# Mutating a minibinder against a Chloroflexota oxidase-family protein

The surface this binder covers combines helices, strands and loops, with aliphatic and aromatic side chains lying among charged ones. It belongs to a pyridoxamine 5'-phosphate oxidase N-terminal domain-containing protein from a Chloroflexota bacterium. All structures and outcomes here are computed, and none has been confirmed by experiment.

Target sequence: MRRDLTPDDIADLLHAPKCSTLATYRRDGMVLLSPVWHEWREGTFWVHVGRNDVKGQHVRSDPRVSLVLYDDTPPYCGIEMRGRATLIIEGEREAVRRIAIRYLGEKVGNAYVDGFNWEGMLLRIDAERTRIWDFRDEYTGLGG

Starting binder, 63 residues: DEDDDEAIKAIEEMLEAMKNTDDPEEIKKEFEKILKRLKDSGNEKVYKKVLKAYFILFFFLNF

The predicted pose of the binder on its target:
Amino acid sequence: MRRDLTPDDIADLLHAPKCSTLATYRRDGMVLLSPVWHEWREGTFWVHVGRNDVKGQHVRSDPRVSLVLYDDTPPYCGIEMRGRATLIIEGEREAVRRIAIRYLGEKVGNAYVDGFNWEGMLLRIDAERTRIWDFRDEYTGLGG
Amino acid sequence: DEDDDEAIKAIEEMLEAMKNTDDPEEIKKEFEKILKRLKDSGNEKVYKKVLKAYFILFFFLNF
Repeated sequence: MRRDLTPDDIADLLHAPKCSTLATYRRDGMVLLSPVWHEWREGTFWVHVGRNDVKGQHVRSDPRVSLVLYDDTPPYCGIEMRGRATLIIEGEREAVRRIAIRYLGEKVGNAYVDGFNWEGMLLRIDAERTRIWDFRDEYTGLGG
Repeated sequence: DEDDDEAIKAIEEMLEAMKNTDDPEEIKKEFEKILKRLKDSGNEKVYKKVLKAYFILFFFLNF
């Protein structure tokens, strides 16, 4: 596993139609883990959440978050990002459209978003630490 | 793009079910009827696409 990996080395994972897992902190200090649909944009993770979502409530009280995105089949790759979340309303419809297109394709994704009127917001992670692993360049001689 | 048109029809059916009730369990039950119909029809490509849309809706509704 290379020590000098960057997000560009795993761009295919970052843009794949896969769930990531977001950690937020409850008021009592316990962690909530949530499967989320992310967008990798502007060098970080953006997570679409509902306007009244409990994850948003946690972030308002304690902005610390962690996110992990990984491939659960060999050869493995993944990324963990730790940082602080900012809640943003501007552009959330455009972001959910891009996410839906990534999962469903352009035609179906647009139809999905056009018919869906739930209020949402974005959770942007302002990264403080990032850890990347990628075993794919060694798949014939997997470092196992 | 006949599969896309069929997927859109099923998604529109799901969204219409959401207009008929605010009860998350009733909405989930209606979505599951649509998914089962598609699985039973054998159109695997459409089923998988609508299933992705269902999980978007389900996570948004439950989180």

Each variant is made from the working design, the best so far, and compared with it.

## Variant 1

Mutating isoleucine 8 to tyrosine and methionine 18 to lysine, both in the binder's first helix, gives a variant that ranks lower. Neither it nor the starting design docks convincingly, so contacts cannot explain the difference.

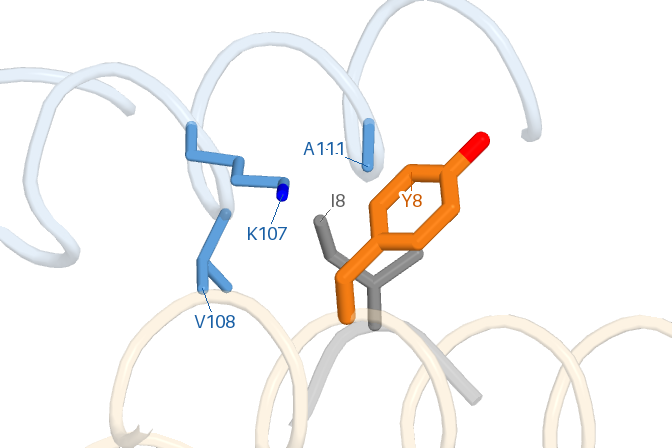
Isoleucine 8 to tyrosine, with the old side chain gray, the new one orange, and target Lys107, Val108 and Ala111 blue. Here and below, any dashes link polar atoms that lie close in one sampled model; the text goes by what most predictions agree on, which may be fewer bonds.

## Variant 2

Aspartate 1 to tyrosine, at the N-terminus, and lysine 52 to glutamate, in the third helix, leave the ranking about level. The binder's placement is still uncertain, and the starting sequence remains the working design.

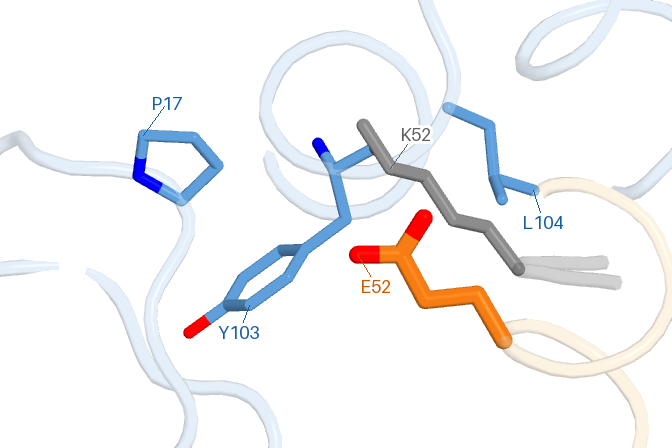
Lysine 52 to glutamate, with target Pro17, Tyr103 and Leu104.

## Variant 3

With phenylalanine 55 to leucine and phenylalanine 60 to serine, the binder comes out far ahead in the prediction. A credible pose now appears. Leu55 rests on target Pro35, while Ser60 sits against target Asp53 and forms a backbone-to-backbone hydrogen bond with target Val54. Smaller side chains may let the third helix settle closer, though neither mutation is tested alone. This becomes the working design.

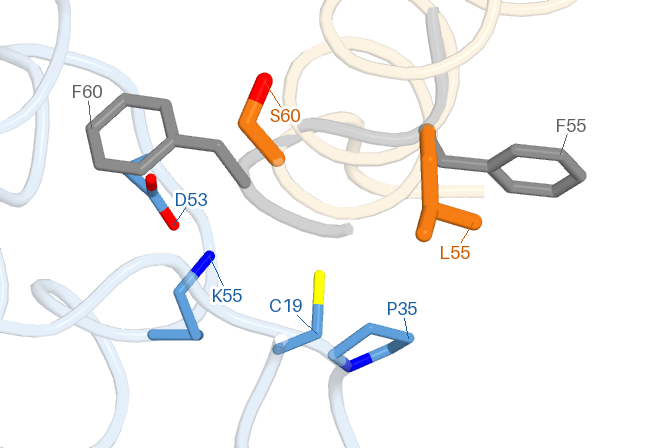
Phenylalanine 55 to leucine and phenylalanine 60 to serine, the old binder overlaid on the new pose, with target Cys19, Pro35, Asp53 and Lys55.

## Variant 4

Glutamate 16 to glutamine plus asparagine 62 to aspartate ranks higher. Position 16 has no lasting target contact either way. In the binder's tail, Asp62 stays against target Val54 but loses the asparagine's hydrogen bond to target Gln57. The contacts leave the gain unexplained, and both mutations carry forward.

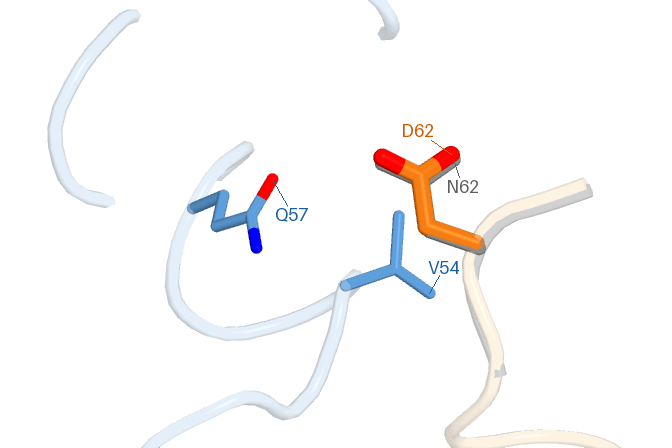
Asparagine 62 to aspartate, with target Val54 and Gln57.

## Variant 5

Aspartate 4 to asparagine with lysine 49 to arginine is predicted to bind much more weakly. Asn4 keeps target Val108 and adds a contact with target Lys107, but has no negative charge to offer that lysine. Arg49 also keeps Val108 while losing a hydrogen bond to the backbone of target Leu104. Lost charge or added bulk could be responsible.

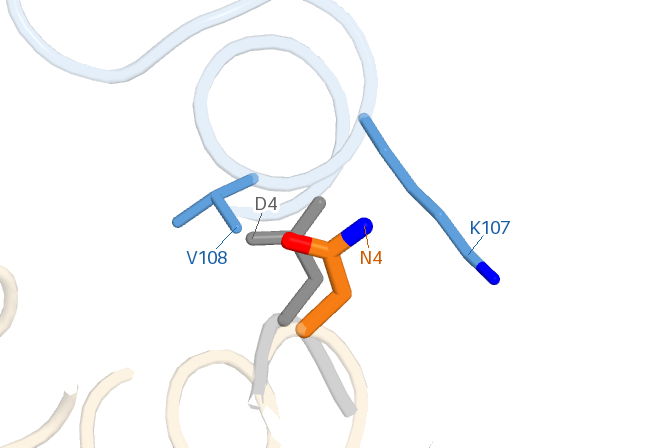
Aspartate 4 to asparagine, with target Lys107 and Val108.

## Variant 6

Together, aspartate 4 to glutamate, leucine 15 to arginine and lysine 52 to proline fall far behind in the prediction. Glu4 adds target Lys107 to its contacts. Arg15 hydrogen-bonds to the backbone of target Gly115 but gives up leucine's packing against target Phe116 and Trp118, and binder Lys19 loses its hold nearby. Pro52 drops the hydrogen bond to target Tyr103's backbone and probably strains its own helix.

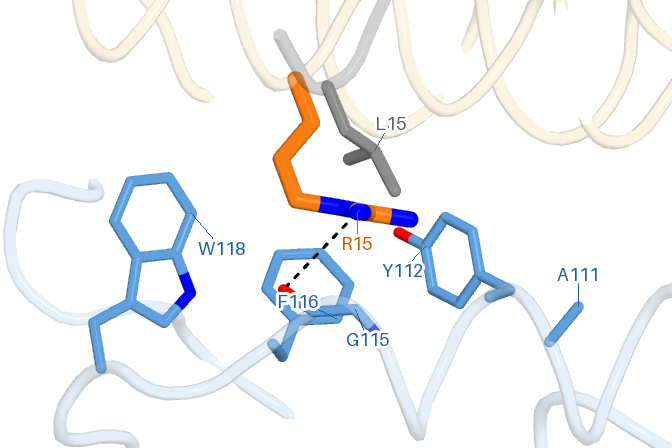
Leucine 15 to arginine, with target Tyr112, Gly115, Phe116 and Trp118.

## Variant 7

The variant with leucine 55 to methionine and phenylalanine 59 to valine ranks lower. Both positions still meet target Pro35, but Val59 loses the contact with target Ser34 and the main-chain hydrogen bond to target Lys55. Valine's branching suits helices poorly, which may disturb this end of the binder.

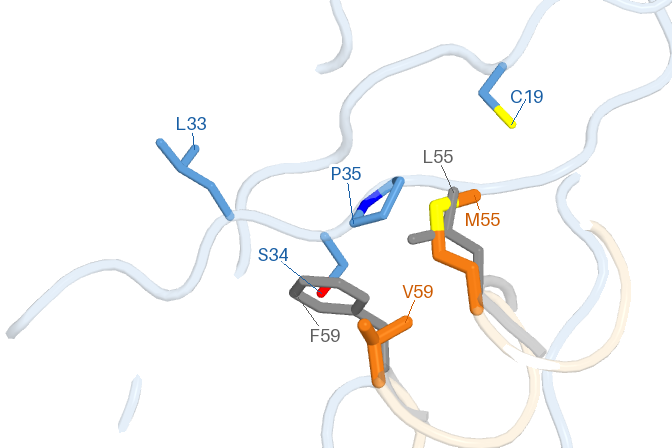
Leucine 55 to methionine and phenylalanine 59 to valine, with target Ser34 and Pro35.

## Variant 8

Combining aspartate 1 to serine, alanine 53 to valine and phenylalanine 59 to serine gives a binder predicted to bind more tightly. Position 1 only grazes target Lys107, as before. Val53 keeps target Tyr112 and now reaches target Leu104, plausibly filling a hydrophobic gap. Ser59 lets go of target Ser34 but retains Pro35 and the main-chain bond to target Lys55, and adds a side-chain hydrogen bond to that lysine. The credit cannot be divided, and all three enter the working design.

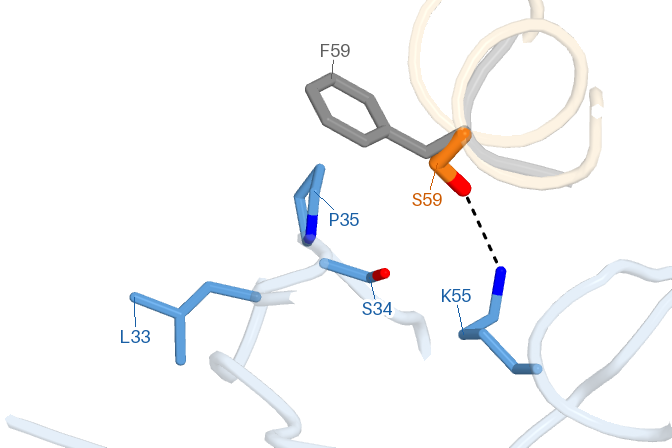
Phenylalanine 59 to serine, with target Ser34, Pro35 and Lys55.

## Variant 9

Leucine 15 to glycine and leucine 55 to asparagine put the binder far behind in the prediction. Gly15 leaves target Gly115 and only brushes Phe116, while Asn55 slips off target Pro35. Binder Ser59 and Ser60 also lose their main-chain hydrogen bonds, suggesting that nonpolar packing helps hold those polar contacts in place.

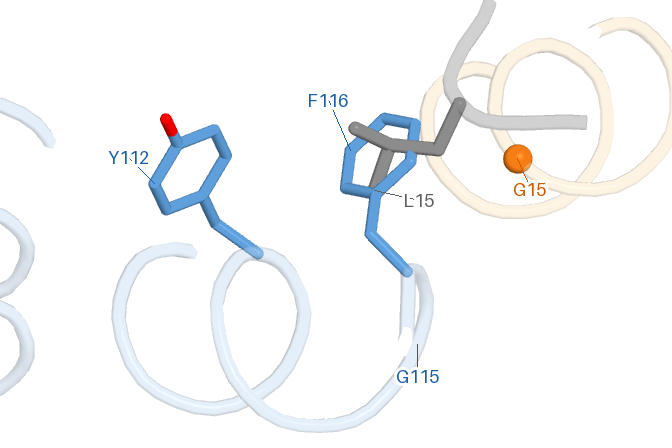
Leucine 15 to glycine, with target Tyr112, Gly115 and Phe116.

## Variant 10

After aspartate 5 to glutamate and lysine 49 to threonine, the ranking is essentially unchanged. Glu5 preserves the salt bridge with target Lys107. Thr49 loses the hydrogen bond to target Leu104 and makes only glancing contact with it and Val108, so that bond seems dispensable. The working design stays as it is.

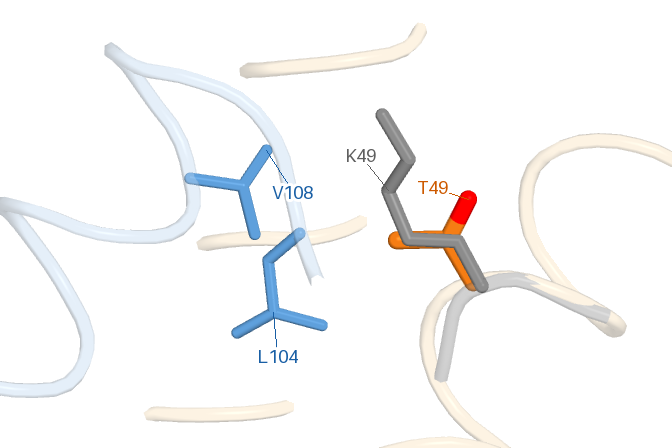
Lysine 49 to threonine, with target Leu104 and Val108.

## Variant 11

Serine 59 to aspartate paired with leucine 61 to phenylalanine is predicted to bind more weakly. An acid might seem a natural partner for target Lys55, yet Asp59 abandons it and Pro35 to hydrogen-bond with target Ser34. Position 61 merely skims target Val54 either way, making position 59 the likelier cause.

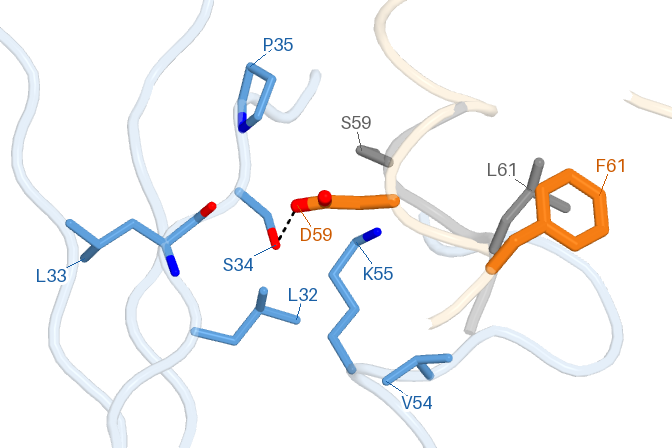
Serine 59 to aspartate and leucine 61 to phenylalanine, with target Ser34, Pro35, Val54 and Lys55.

## Variant 12

Changing lysine 52 to glutamate and isoleucine 56 to leucine yields a variant that ranks lower. Leu56 meets target Val36 and Trp37 just as isoleucine does. Glu52 loses the hydrogen bond to target Tyr103 and most of the packing on Leu104. Lysine can donate a hydrogen bond to a backbone carbonyl and glutamate cannot, a difference that variant 2, lacking a reliable pose, could not reveal.

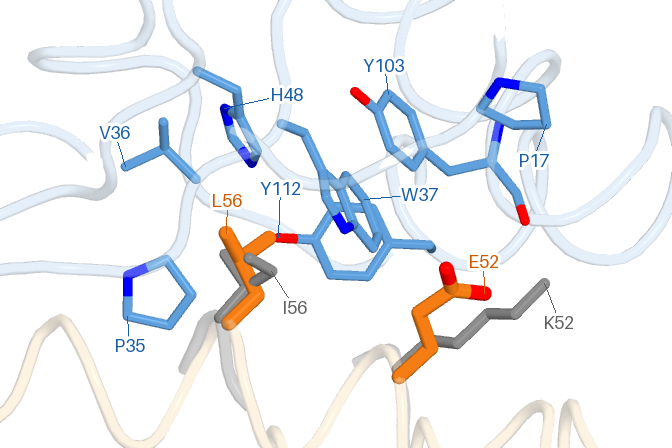
Lysine 52 to glutamate and isoleucine 56 to leucine, with target Val36, Trp37 and Tyr103.

## Variant 13

Isoleucine 8 to phenylalanine, lysine 52 to isoleucine and leucine 61 to asparagine together rank much lower. Phe8 keeps target Lys107 and Ala111 but loses Val108. Ile52 trades target Tyr103 and Leu104 for Cys19, and Asn61 drifts off the surface. Binder Asp4, Leu55 and Ser59 shed contacts too, hinting that the whole binder sits differently.

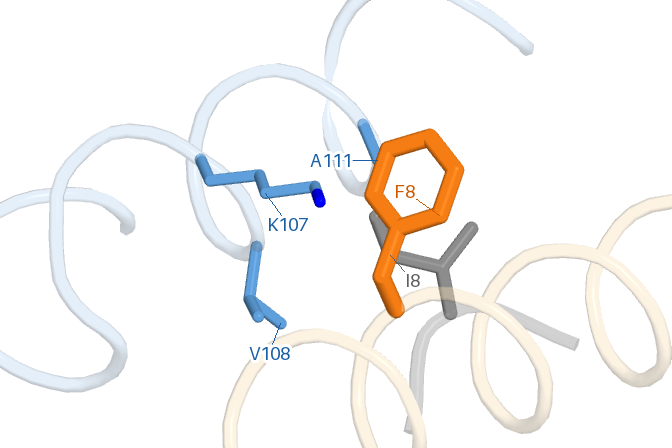
Isoleucine 8 to phenylalanine, with target Lys107, Val108 and Ala111.

## Variant 14

With lysine 49 to methionine and valine 53 to methionine, predicted binding is much weaker. Met49 keeps only target Val108, while Met53 retains target Leu104 and Tyr112. Binder Lys52 stops packing against Leu104. Since threonine is tolerated at 49, crowding by the longer residue at 53 is a plausible cause.

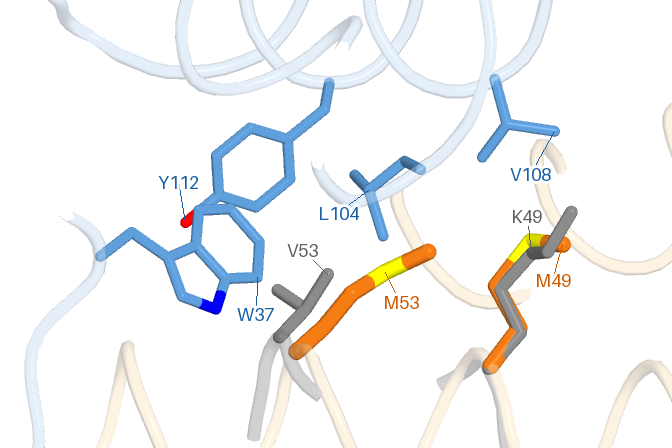
Lysine 49 to methionine and valine 53 to methionine, with target Leu104, Val108 and Tyr112.

## Variant 15

Aspartate 5 to glutamate, this time with alanine 7 to arginine, comes out far behind in the prediction. The salt bridge to target Lys107 survives, as in variant 10, which points to the arginine. Where alanine just grazes target Val108, Arg7 presses against it and hydrogen-bonds to Leu104's backbone. It apparently displaces binder Lys49 from these spots, and binder Lys52 loses Leu104 as well.

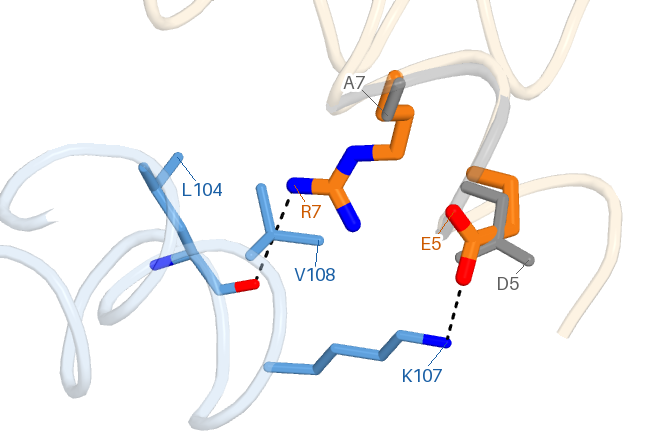
Aspartate 5 to glutamate and alanine 7 to arginine, with target Leu104, Lys107 and Val108.

## Variant 16

The pair lysine 52 to tryptophan and valine 53 to isoleucine ranks far lower. Trp52 lies against target Pro17, Trp37 and Tyr103 but forfeits the backbone hydrogen bond and the Leu104 contact. Ile53 keeps valine's partners, while binder Ile8 loses target Val108. The added bulk may push the helices out of position.

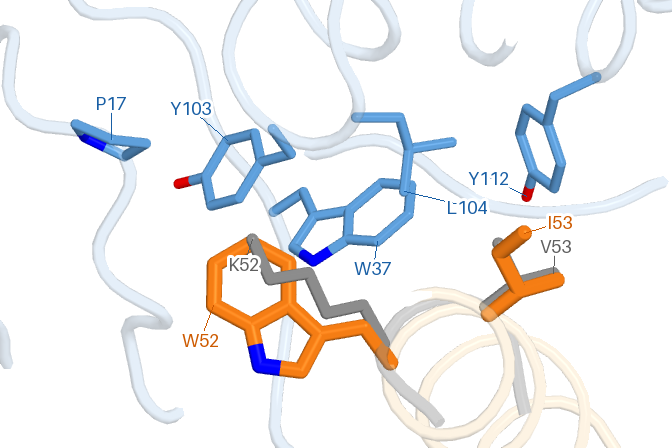
Lysine 52 to tryptophan and valine 53 to isoleucine, with target Trp37, Tyr103, Leu104 and Tyr112.

## Variant 17

Isoleucine 8 to valine, serine 59 to glutamate and serine 60 to tyrosine leave the binder behind in the prediction. Val8 keeps the same target partners. Glu59, like aspartate, swaps target Pro35 and Lys55 for Ser34. Tyr60 loses target Asp53 and Val54, and binder Asp62 comes off Val54 too, suggesting that this end needs small residues.

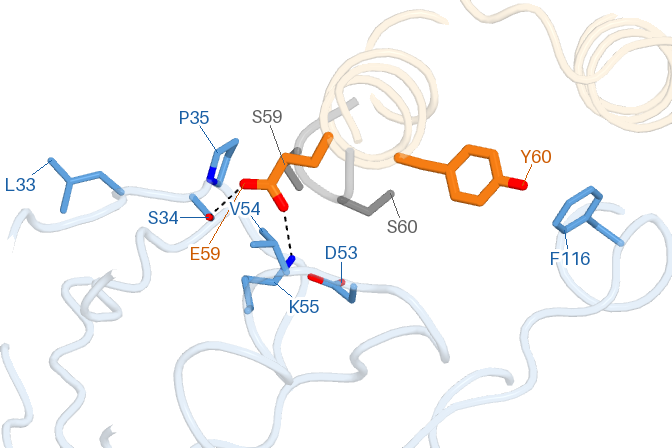
Serine 59 to glutamate and serine 60 to tyrosine, with target Ser34, Pro35, Asp53, Val54 and Lys55.

## What this target wants

The best design overall is variant 8, which includes the mutations of variants 3 and 4. It ranks far above the start and has a confidently predicted interface.

Final sequence: SEDDDEAIKAIEEMLQAMKNTDDPEEIKKEFEKILKRLKDSGNEKVYKKVLKVYLILFSSLDF

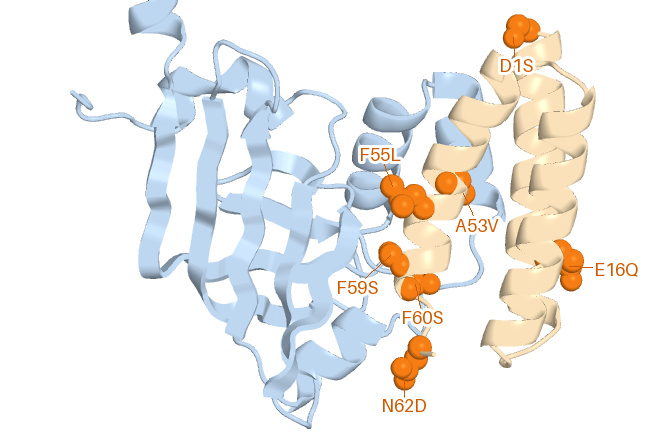
The final complex, with the target pale blue, the binder pale orange, and side chains that differ from the start as orange spheres.

Since mutations always come in groups, these preferences are inferences. On the binder's first helix, the predictions favor an acid at 5 to pair with target Lys107, with Asp4 beside it and a small residue at 7. They also favor aliphatic side chains: Ile8 against target Val108 and Ala111, and Leu15 over target Gly115.

On the third helix, they favor Lys52 reaching the backbone of target Tyr103, with lysine or threonine at 49. Moderately sized nonpolar residues supply the packing: Val53 on target Leu104 and Tyr112, Leu55 on Pro35, and Ile56 on Val36 and Trp37. Serines at 59 and 60 hydrogen-bond to target Lys55 and Val54, with the binder's Asp62 resting on Val54.

The predictions argue against extra bulk at 7, 8, 53 or 60, acids at 59, and replacing Lys52 or the leucines at 15 and 55. A new contact seems to be worth little here when it displaces those already in place.